Scientist: What surface does the binder cover on this target, the lysozyme inhibitor LprI-like N-terminal domain-containing protein?

Colleague: A mostly helical face, with hydrophobic side chains bordered by charged ones and a tryptophan at the end of the chain. The binder has three helices, and the middle one makes most of the contacts. Nothing here comes from an assay: the structures and all effects on binding are model predictions.

Scientist: Here are the sequences.

Target: MKITSVIFVGILILSNSAHSGSVCDSQITREIEACAESNFKGADTELNRVYQMLDRKLAPADRQNLRQTQRYWIQCKTKYCQAAFDATSPGQEAGIDKLACLESVTSERTHELLFLDKSYSMKDFNRALNFMANEYENGREGQVLRKLARDTMDGEDQDWLRYAEANCQMTHAKLLEERDVCVARMSFYRNW

Starting binder: MDEEEREKREEELKKLARRARYYGPSDGAKFLLYVLKYALKEGDPEMFEAVKKFVEEYLEEEE

Predicted structure:
Amino acid sequence: MKITSVIFVGILILSNSAHSGSVCDSQITREIEACAESNFKGADTELNRVYQMLDRKLAPADRQNLRQTQRYWIQCKTKYCQAAFDATSPGQEAGIDKLACLESVTSERTHELLFLDKSYSMKDFNRALNFMANEYENGREGQVLRKLARDTMDGEDQDWLRYAEANCQMTHAKLLEERDVCVARMSFYRNW
Amino acid sequence: MDEEEREKREEELKKLARRARYYGPSDGAKFLLYVLKYALKEGDPEMFEAVKKFVEEYLEEEE
């Protein structure tokens, strides 16, 4: 049964993945917020390290593209995580939601930079793509990619589209990644 | 699935994604959240509800 197969794959991925992200386990809102802030600061520190490593490593034209793409990403991060705050405001957890968003999108940006550097594998996207193709598209991964890339373009934030397009031009230039693959992959890792 | 059901499930998905961010989502959790998103696009409420239940139980165990 297809539902049993999804749950089994989910269990296998959970069992084989690196486990701990940053866990904030408290019953006190202020302690959860302090933990979330610490997690974001750690993610921000790691991103800055990886960004500077790439900035030193890349040729001048690629470095300029990296810097421009990073500026677009910052605009997306600011807008997206303010929306996470606004969705819960004026609730007590709005600050926690914003900080968790900031940590998540910052960690995803770090993985994207490491992917560009060929130091990070996107194996979970490839696994998801194969699964969706088998479940919904008769094994045709191209159909999944087209749907994901098209849906992303049709209803998406223009700031995110600008970021994604600039990033995908870099992965095309450095990794020969096709545009639809890149957009679909970025959408897969994008938080809501 | 009708539009009211879709909107309800989209809100449920956003709430699950929020909870998963609290726990630093593993690649497996991201996979399951993505299955939920794609099931909505395909109009597959049975897949959505089954995977949602599993993700909710997983997140309860992490708390």

Changes are always in the binder, and the residues they touch are the target's. The first trial changes tyrosine 22 to arginine and phenylalanine 31 to alanine. The tyrosine, in the first helix, rests on Ile96; the phenylalanine, in the middle helix, meets Val9, Gly10, Ile13, Ala128 and Phe131. What happens?

Colleague: Predicted affinity rises sharply, and this becomes the baseline. Binder Arg22 keeps Ile96 and adds salt bridges to Glu93 and Asp97, while binder Ala31 fits against Ile13, Asp124 and Phe188. A positive charge suits that acidic patch, and losing the ring may let the helix settle closer, though the credit can't be divided.

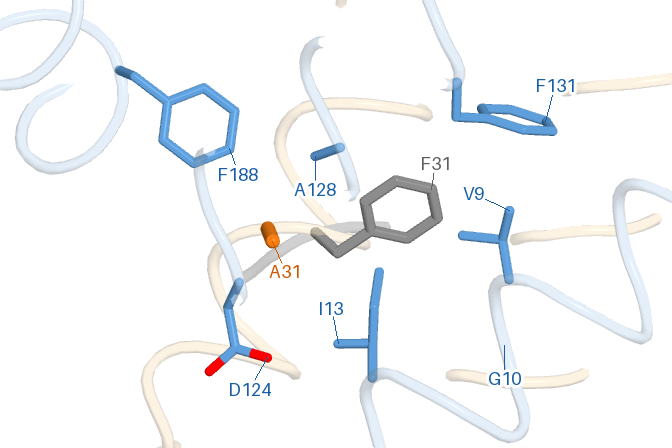
Phenylalanine 31 to alanine near target Ile13, Phe131 and Phe188, with the old side chain gray, the new one orange and target residues blue. Dashes in these pictures mark polar contacts in a single prediction; the text goes by what most predictions agree on, which may be fewer bonds.

Scientist: What about leucine 32 to tyrosine with glutamate 62 to lysine? The leucine lies against Gly10, Ile13 and Leu14; the glutamate only grazes His19 and Val23.

Colleague: That design underperforms badly in silico. The tyrosine retains only Ile13, and the lysine finds no stable partner. A broad ring may fit the target's first helix less well than leucine.

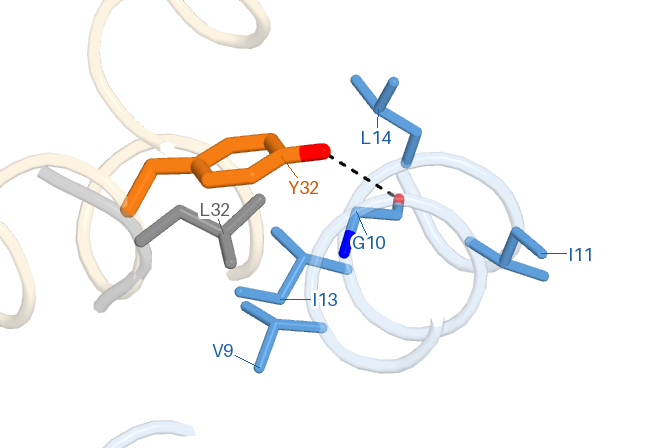
Leucine 32 to tyrosine, beside target Gly10, Ile13 and Leu14.

Scientist: And aspartate 27 to glycine with alanine 31 to serine? The aspartate, at the start of the middle helix, hydrogen-bonds to His111 and Tyr120. The alanine touches Ile13, Asp124 and Phe188.

Colleague: Together they are predicted to weaken binding greatly. Glycine has no side chain to make those bonds, and serine holds only Ile13. The helix probably loses a polar anchor while gaining a hydroxyl in largely hydrophobic surroundings.

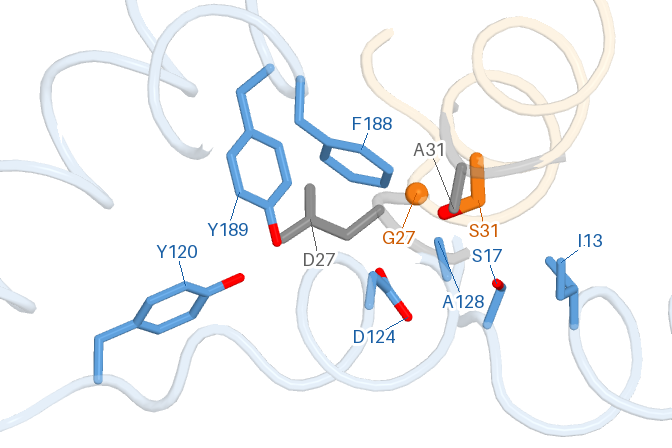
Aspartate 27 to glycine and alanine 31 to serine, with target Ile13, Tyr120 and Phe188.

Scientist: Take lysine 30 to glutamine and lysine 37 to tyrosine, both in the middle helix. The first bonds to Ser104, pairs with Glu108 and leans on Tyr189 and Trp192. The second hardly reaches Asn191.

Colleague: This outperforms the baseline in silico and replaces it. The glutamine hydrogen-bonds to the backbone of Phe188 and Arg190. The tyrosine lies against Leu148, Arg190 and Trp192 and bonds to Asp151 and Arg190. Its ring and hydroxyl seem to suit that mixed surface, and the new contacts together may outweigh the lost salt bridge.

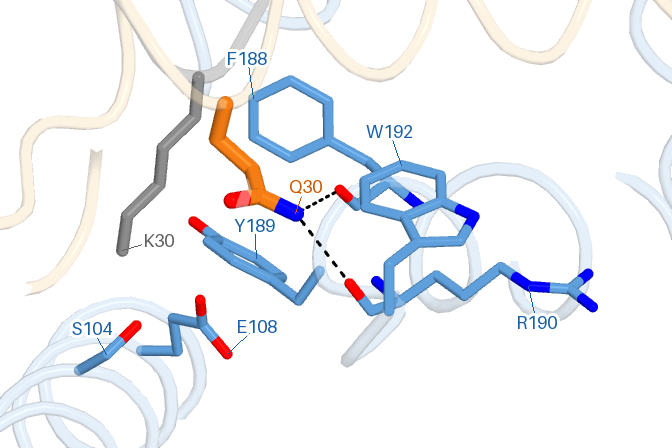
Lysine 30 to glutamine, among target Glu108, Phe188, Tyr189 and Arg190.

Scientist: Suppose we change tyrosine 37 to lysine, along with glutamate 42 to lysine. The tyrosine has those contacts; the glutamate rests on Tyr136 and pairs with Lys147, close to Glu137.

Colleague: Predicted affinity falls steeply. Binder Lys37 just brushes Ser187 and Asn191, and the binder's first helix loses contacts with Trp192. Binder Lys42 pairs with Glu137 but now faces the like charge of Lys147. That looks like a trade, so the missing ring is a plausible cause.

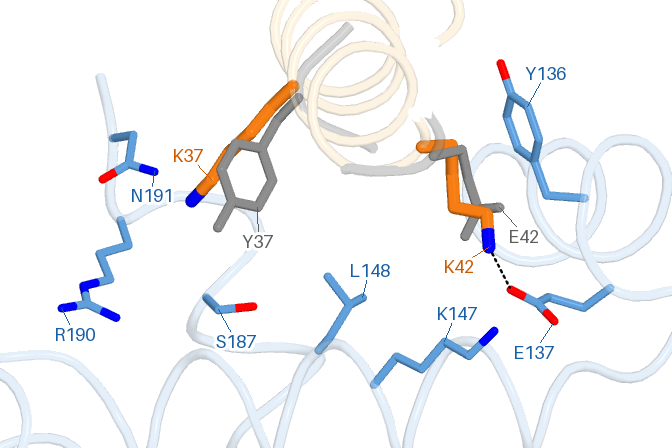
Glutamate 42 to lysine and tyrosine 37 to lysine, with target Glu137, Lys147, Leu148 and Arg190.

Scientist: How about proline 25 to leucine, aspartate 27 to glutamate, glutamine 30 to leucine and alanine 31 to valine? The proline, in a loop, touches Glu103 and Ser104 and shares a backbone bond with Ser20. The others hold His111, Tyr120, Phe188, Tyr189 and Ile13 between them.

Colleague: The set is predicted to weaken binding considerably. The loop loosens its hold, and binder Leu30 cannot bond to the target backbone through its side chain; either loss could matter. The glutamate keeps His111 and Tyr120, and the valine adds Ala128, so their contacts show little sign of trouble.

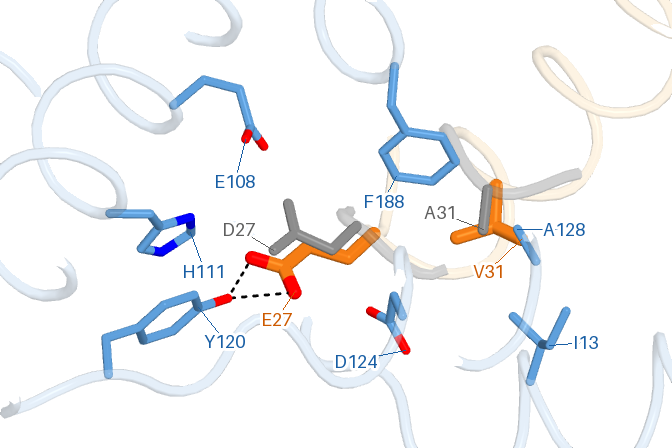
Aspartate 27 to glutamate and alanine 31 to valine, with target Ile13, His111, Tyr120 and Ala128.

Scientist: In the first helix, what of leucine 13 to tyrosine and arginine 21 to leucine? The old residues touch Trp192, and Ala100 and Ser104, respectively.

Colleague: The result underperforms heavily in silico. The tyrosine has no lasting contact, and the new leucine moves to Cys101 and Asn191. Binder Lys14 and Ala17 also leave Trp192, suggesting the helix shifts away from that ring.

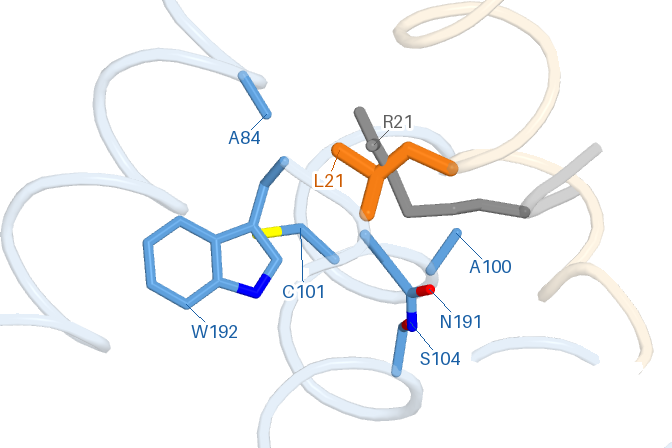
Arginine 21 to leucine, near target Ala100, Cys101, Ser104 and Asn191.

Scientist: Then arginine 22 to glutamate with alanine 31 to aspartate? The arginine pairs with Glu93 and Asp97, and the alanine sits by Ile13, Asp124 and Phe188.

Colleague: Predicted affinity drops a long way, and the model cannot place the binder reliably. Both changes put negative charge where acidic target residues lie, so repulsion is a reasonable guess.

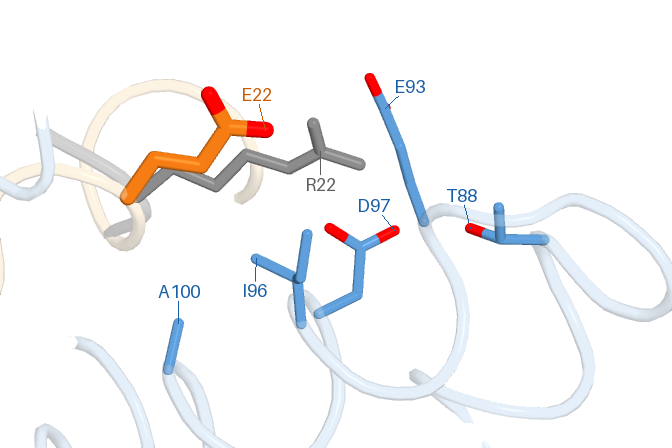
Arginine 22 to glutamate, with target Glu93, Ile96 and Asp97.

Scientist: What do arginine 21 to tyrosine and serine 26 to tyrosine do? The arginine meets Ala100 and Ser104, and the serine, in the loop, meets His19.

Colleague: They are predicted to weaken binding markedly. Both rings keep those partners, but binder Pro25, Asp27 and Gln30 each lose hydrogen bonding to the target. The added bulk may displace the start of the middle helix.

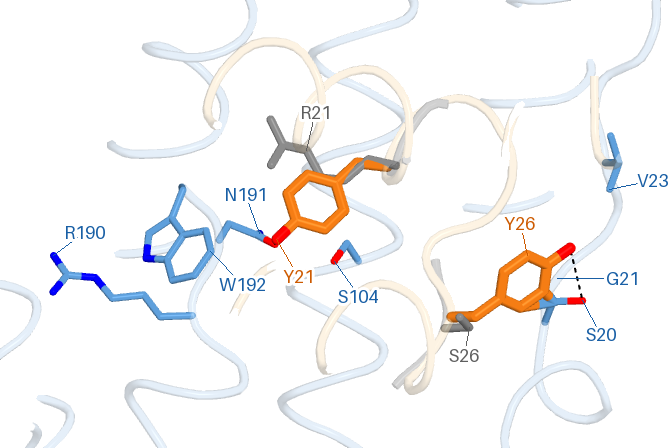
Arginine 21 to tyrosine and serine 26 to tyrosine, near target Ser20, Ser104 and Asn191.

Scientist: Consider leucine 33 to valine and glutamate 42 to tyrosine. The leucine rests on Trp192; the glutamate touches Tyr136 and Lys147.

Colleague: This underperforms by a wide margin in silico, with no dependable placement. Valine might be too short for the tryptophan, and tyrosine cannot form a salt bridge, but no contacts confirm either idea.

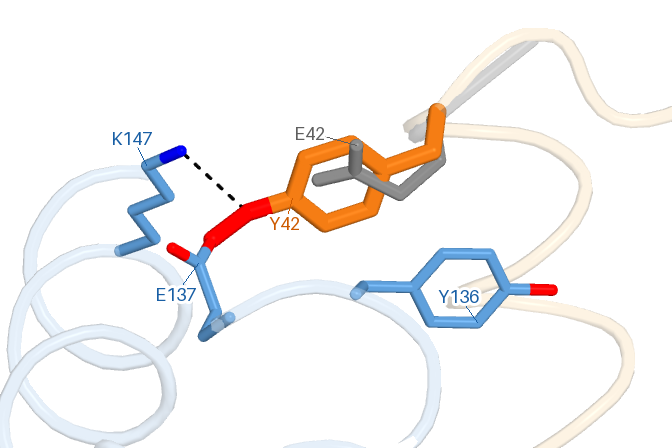
Glutamate 42 to tyrosine, beside target Tyr136, Glu137 and Lys147.

Scientist: And alanine 39 to isoleucine with glutamate 46 to aspartate? The alanine skims Tyr136, while the glutamate, in the third helix, touches Lys2.

Colleague: Predicted affinity falls substantially. The isoleucine does settle on Tyr136, but the shorter acid loses Lys2, and binder Met47 and Tyr58 lose Phe131 and His19. The third helix may have shifted.

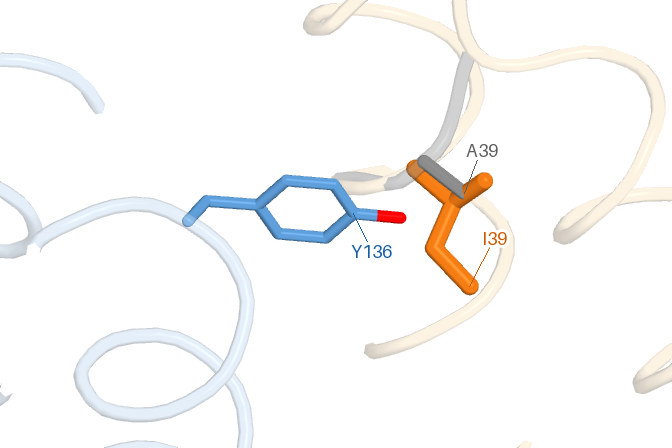
Alanine 39 to isoleucine, next to target Tyr136.

Scientist: What about aspartate 27 to glutamate, valine 35 to leucine, tyrosine 37 to glutamate and glutamate 62 to glutamine? The aspartate bonds to His111, Tyr120 and Tyr189, the valine meets Phe131 and Met132, and the tyrosine spans Leu148, Asp151, Arg190 and Trp192. Binder Glu62 has no regular partner.

Colleague: A large weakening of binding is predicted, and the binder's position becomes uncertain. Trading the ring for an acid near Asp151 is one suspect, though nothing isolates it.

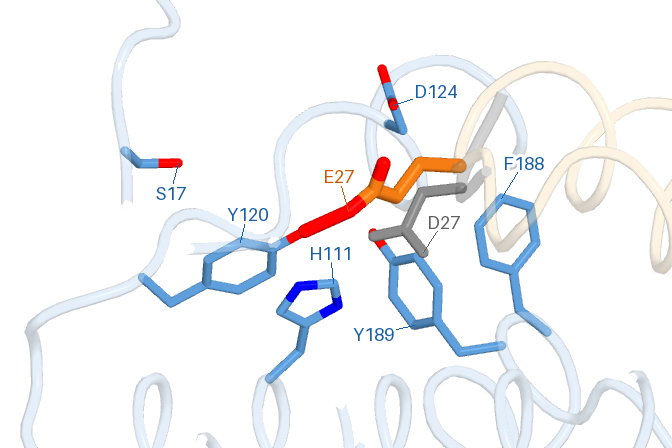
Aspartate 27 to glutamate, with target His111, Tyr120 and Tyr189.

Scientist: How do tyrosine 23 to methionine and alanine 39 to tyrosine fare? The old tyrosine touches His19, and the alanine only just meets Tyr136.

Colleague: They underperform severely in silico, again without a trustworthy structure. Both larger residues tried at binder position 39 appear in poorer designs, so space may be tight, but neither comes alone.

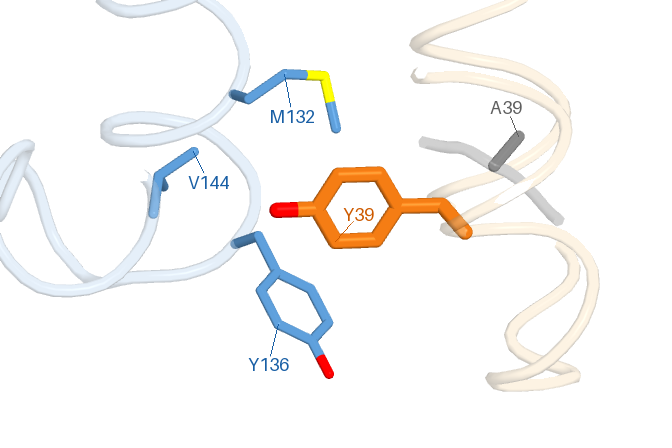
Alanine 39 to tyrosine, near target Met132, Tyr136 and Val144.

Scientist: Take arginine 18 to leucine, valine 35 to leucine, glutamate 46 to asparagine and tyrosine 58 to arginine. In order, the old residues graze Ala87 and Asp97, meet Phe131 and Met132, touch Lys2, and rest on Leu14 while bonding to His19.

Colleague: Predicted affinity falls far below the baseline's. No reliable arrangement emerges, so contacts can't explain it. Binder Leu35 recurs here and might crowd its site, but other changes accompany it both times.

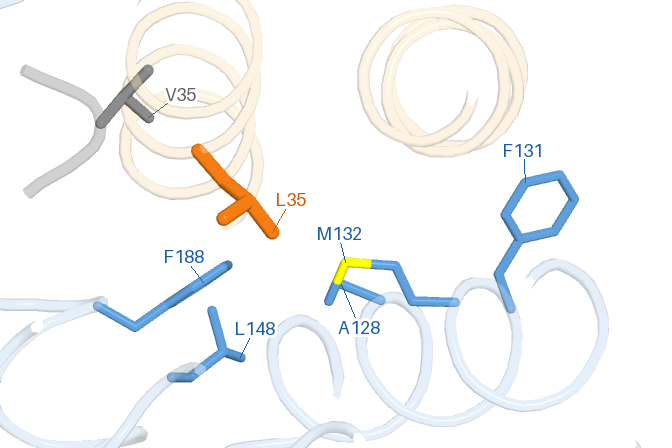
Valine 35 to leucine, with target Phe131 and Met132.

Scientist: What of glycine 28 to glutamine, tyrosine 34 to methionine, lysine 41 to arginine and tyrosine 58 to phenylalanine? The glycine's backbone bonds to Ser17. Binder Tyr34 sits among Phe125, Met132, Leu148, Phe188 and Trp192, bonding to Ala184 and Ser187. The lysine pairs with Asp151, and binder Tyr58 holds Leu14 and His19.

Colleague: These are predicted to strengthen binding, giving a new baseline. The glutamine lies on Ile13 and Asp124, the methionine keeps the hydrophobic partners, the arginine keeps Asp151 and also touches Lys147, and the phenylalanine keeps Leu14. The old hydrogen bonds at these positions are gone, so better packing may compensate, perhaps with flexible methionine adapting to the pocket. No single change can claim the gain.

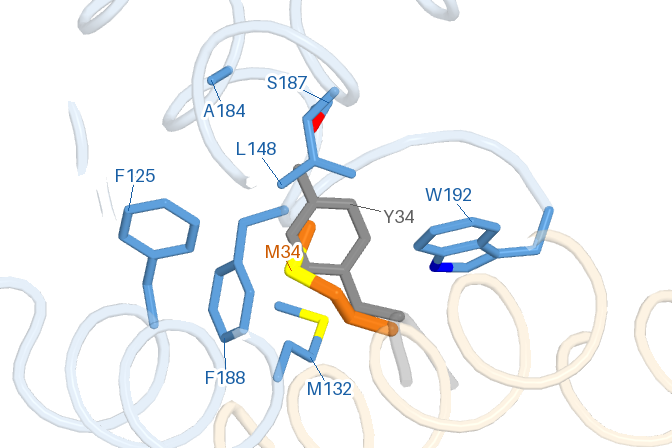
Tyrosine 34 to methionine, among target Phe125, Met132, Leu148, Phe188 and Trp192.

Scientist: And tyrosine 23 to phenylalanine with glutamate 42 to tryptophan? The tyrosine now rests on Val23; the glutamate still touches Tyr136 and pairs with Lys147.

Colleague: That underperforms the new baseline greatly in silico. The phenylalanine scarcely meets Ser20. The tryptophan lies on Tyr136 and Lys147 and bonds to Glu137, but the salt bridge disappears, and binder Asp27 loses His111 and Tyr189. Every replacement at binder position 42 sacrifices the Lys147 pairing, which hints that it matters.

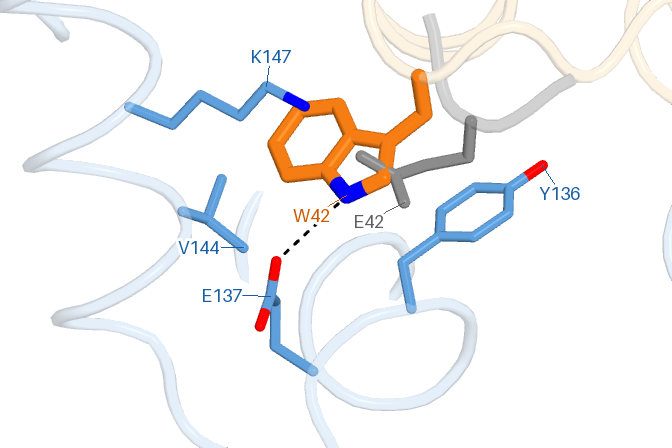
Glutamate 42 to tryptophan, beside target Tyr136, Glu137 and Lys147.

Scientist: What about aspartate 27 to glutamate with phenylalanine 54 to valine? The aspartate bonds to His111, Tyr120 and Tyr189, and the phenylalanine, in the third helix, rests on Gly10.

Colleague: Predicted affinity is essentially unchanged, and the baseline stays. The glutamate preserves those bonds, while the valine lightly brushes Val6 and Leu14. Either acid seems to serve, suggesting that the earlier losses involving binder Glu27 arise from its companions.

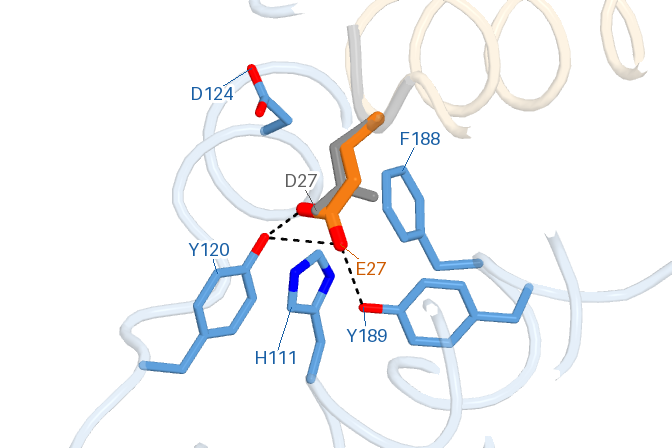
Aspartate 27 to glutamate, among target His111, Tyr120, Asp124 and Tyr189.

Scientist: Which design is best overall?

Colleague: The one from the fifteenth trial, which also carries the changes from the first and fourth. It far outperforms the start in silico, and its interface is modelled with confidence.

Final binder: MDEEEREKREEELKKLARRARRYGPSDQAQALLMVLYYALREGDPEMFEAVKKFVEEFLEEEE

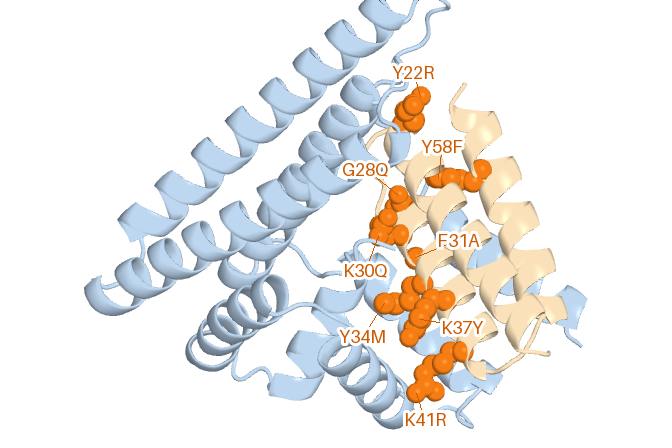
The whole final complex, with the target pale blue, the binder pale orange and side chains that differ from the start as orange spheres.

Scientist: So what does this target want from a binder?

Colleague: The predictions favor a closely fitted middle helix, though changes come in groups and individual preferences are inferred. That helix has small alanine at 31, methionine at 34 in the hydrophobic pocket, and tyrosine at 37 reaching target Leu148, Asp151 and Trp192. It is anchored by an acid at 27 for target His111, Tyr120 and Tyr189, and glutamine at 30 for the target backbone.

Around it, the predictions favor arginine at binder position 22 for the target's Glu93 and Asp97, a positive residue at 41 for its Asp151, and glutamate at 42 for its Lys147. Hydrophobic side chains should keep covering the target's Trp192 and first helix. They disfavor acids at binder positions 22, 31 and 37, extra bulk at 26, 32, 35 and 39, replacing binder Arg21, and giving up the hydrogen bonding at 27 and 30.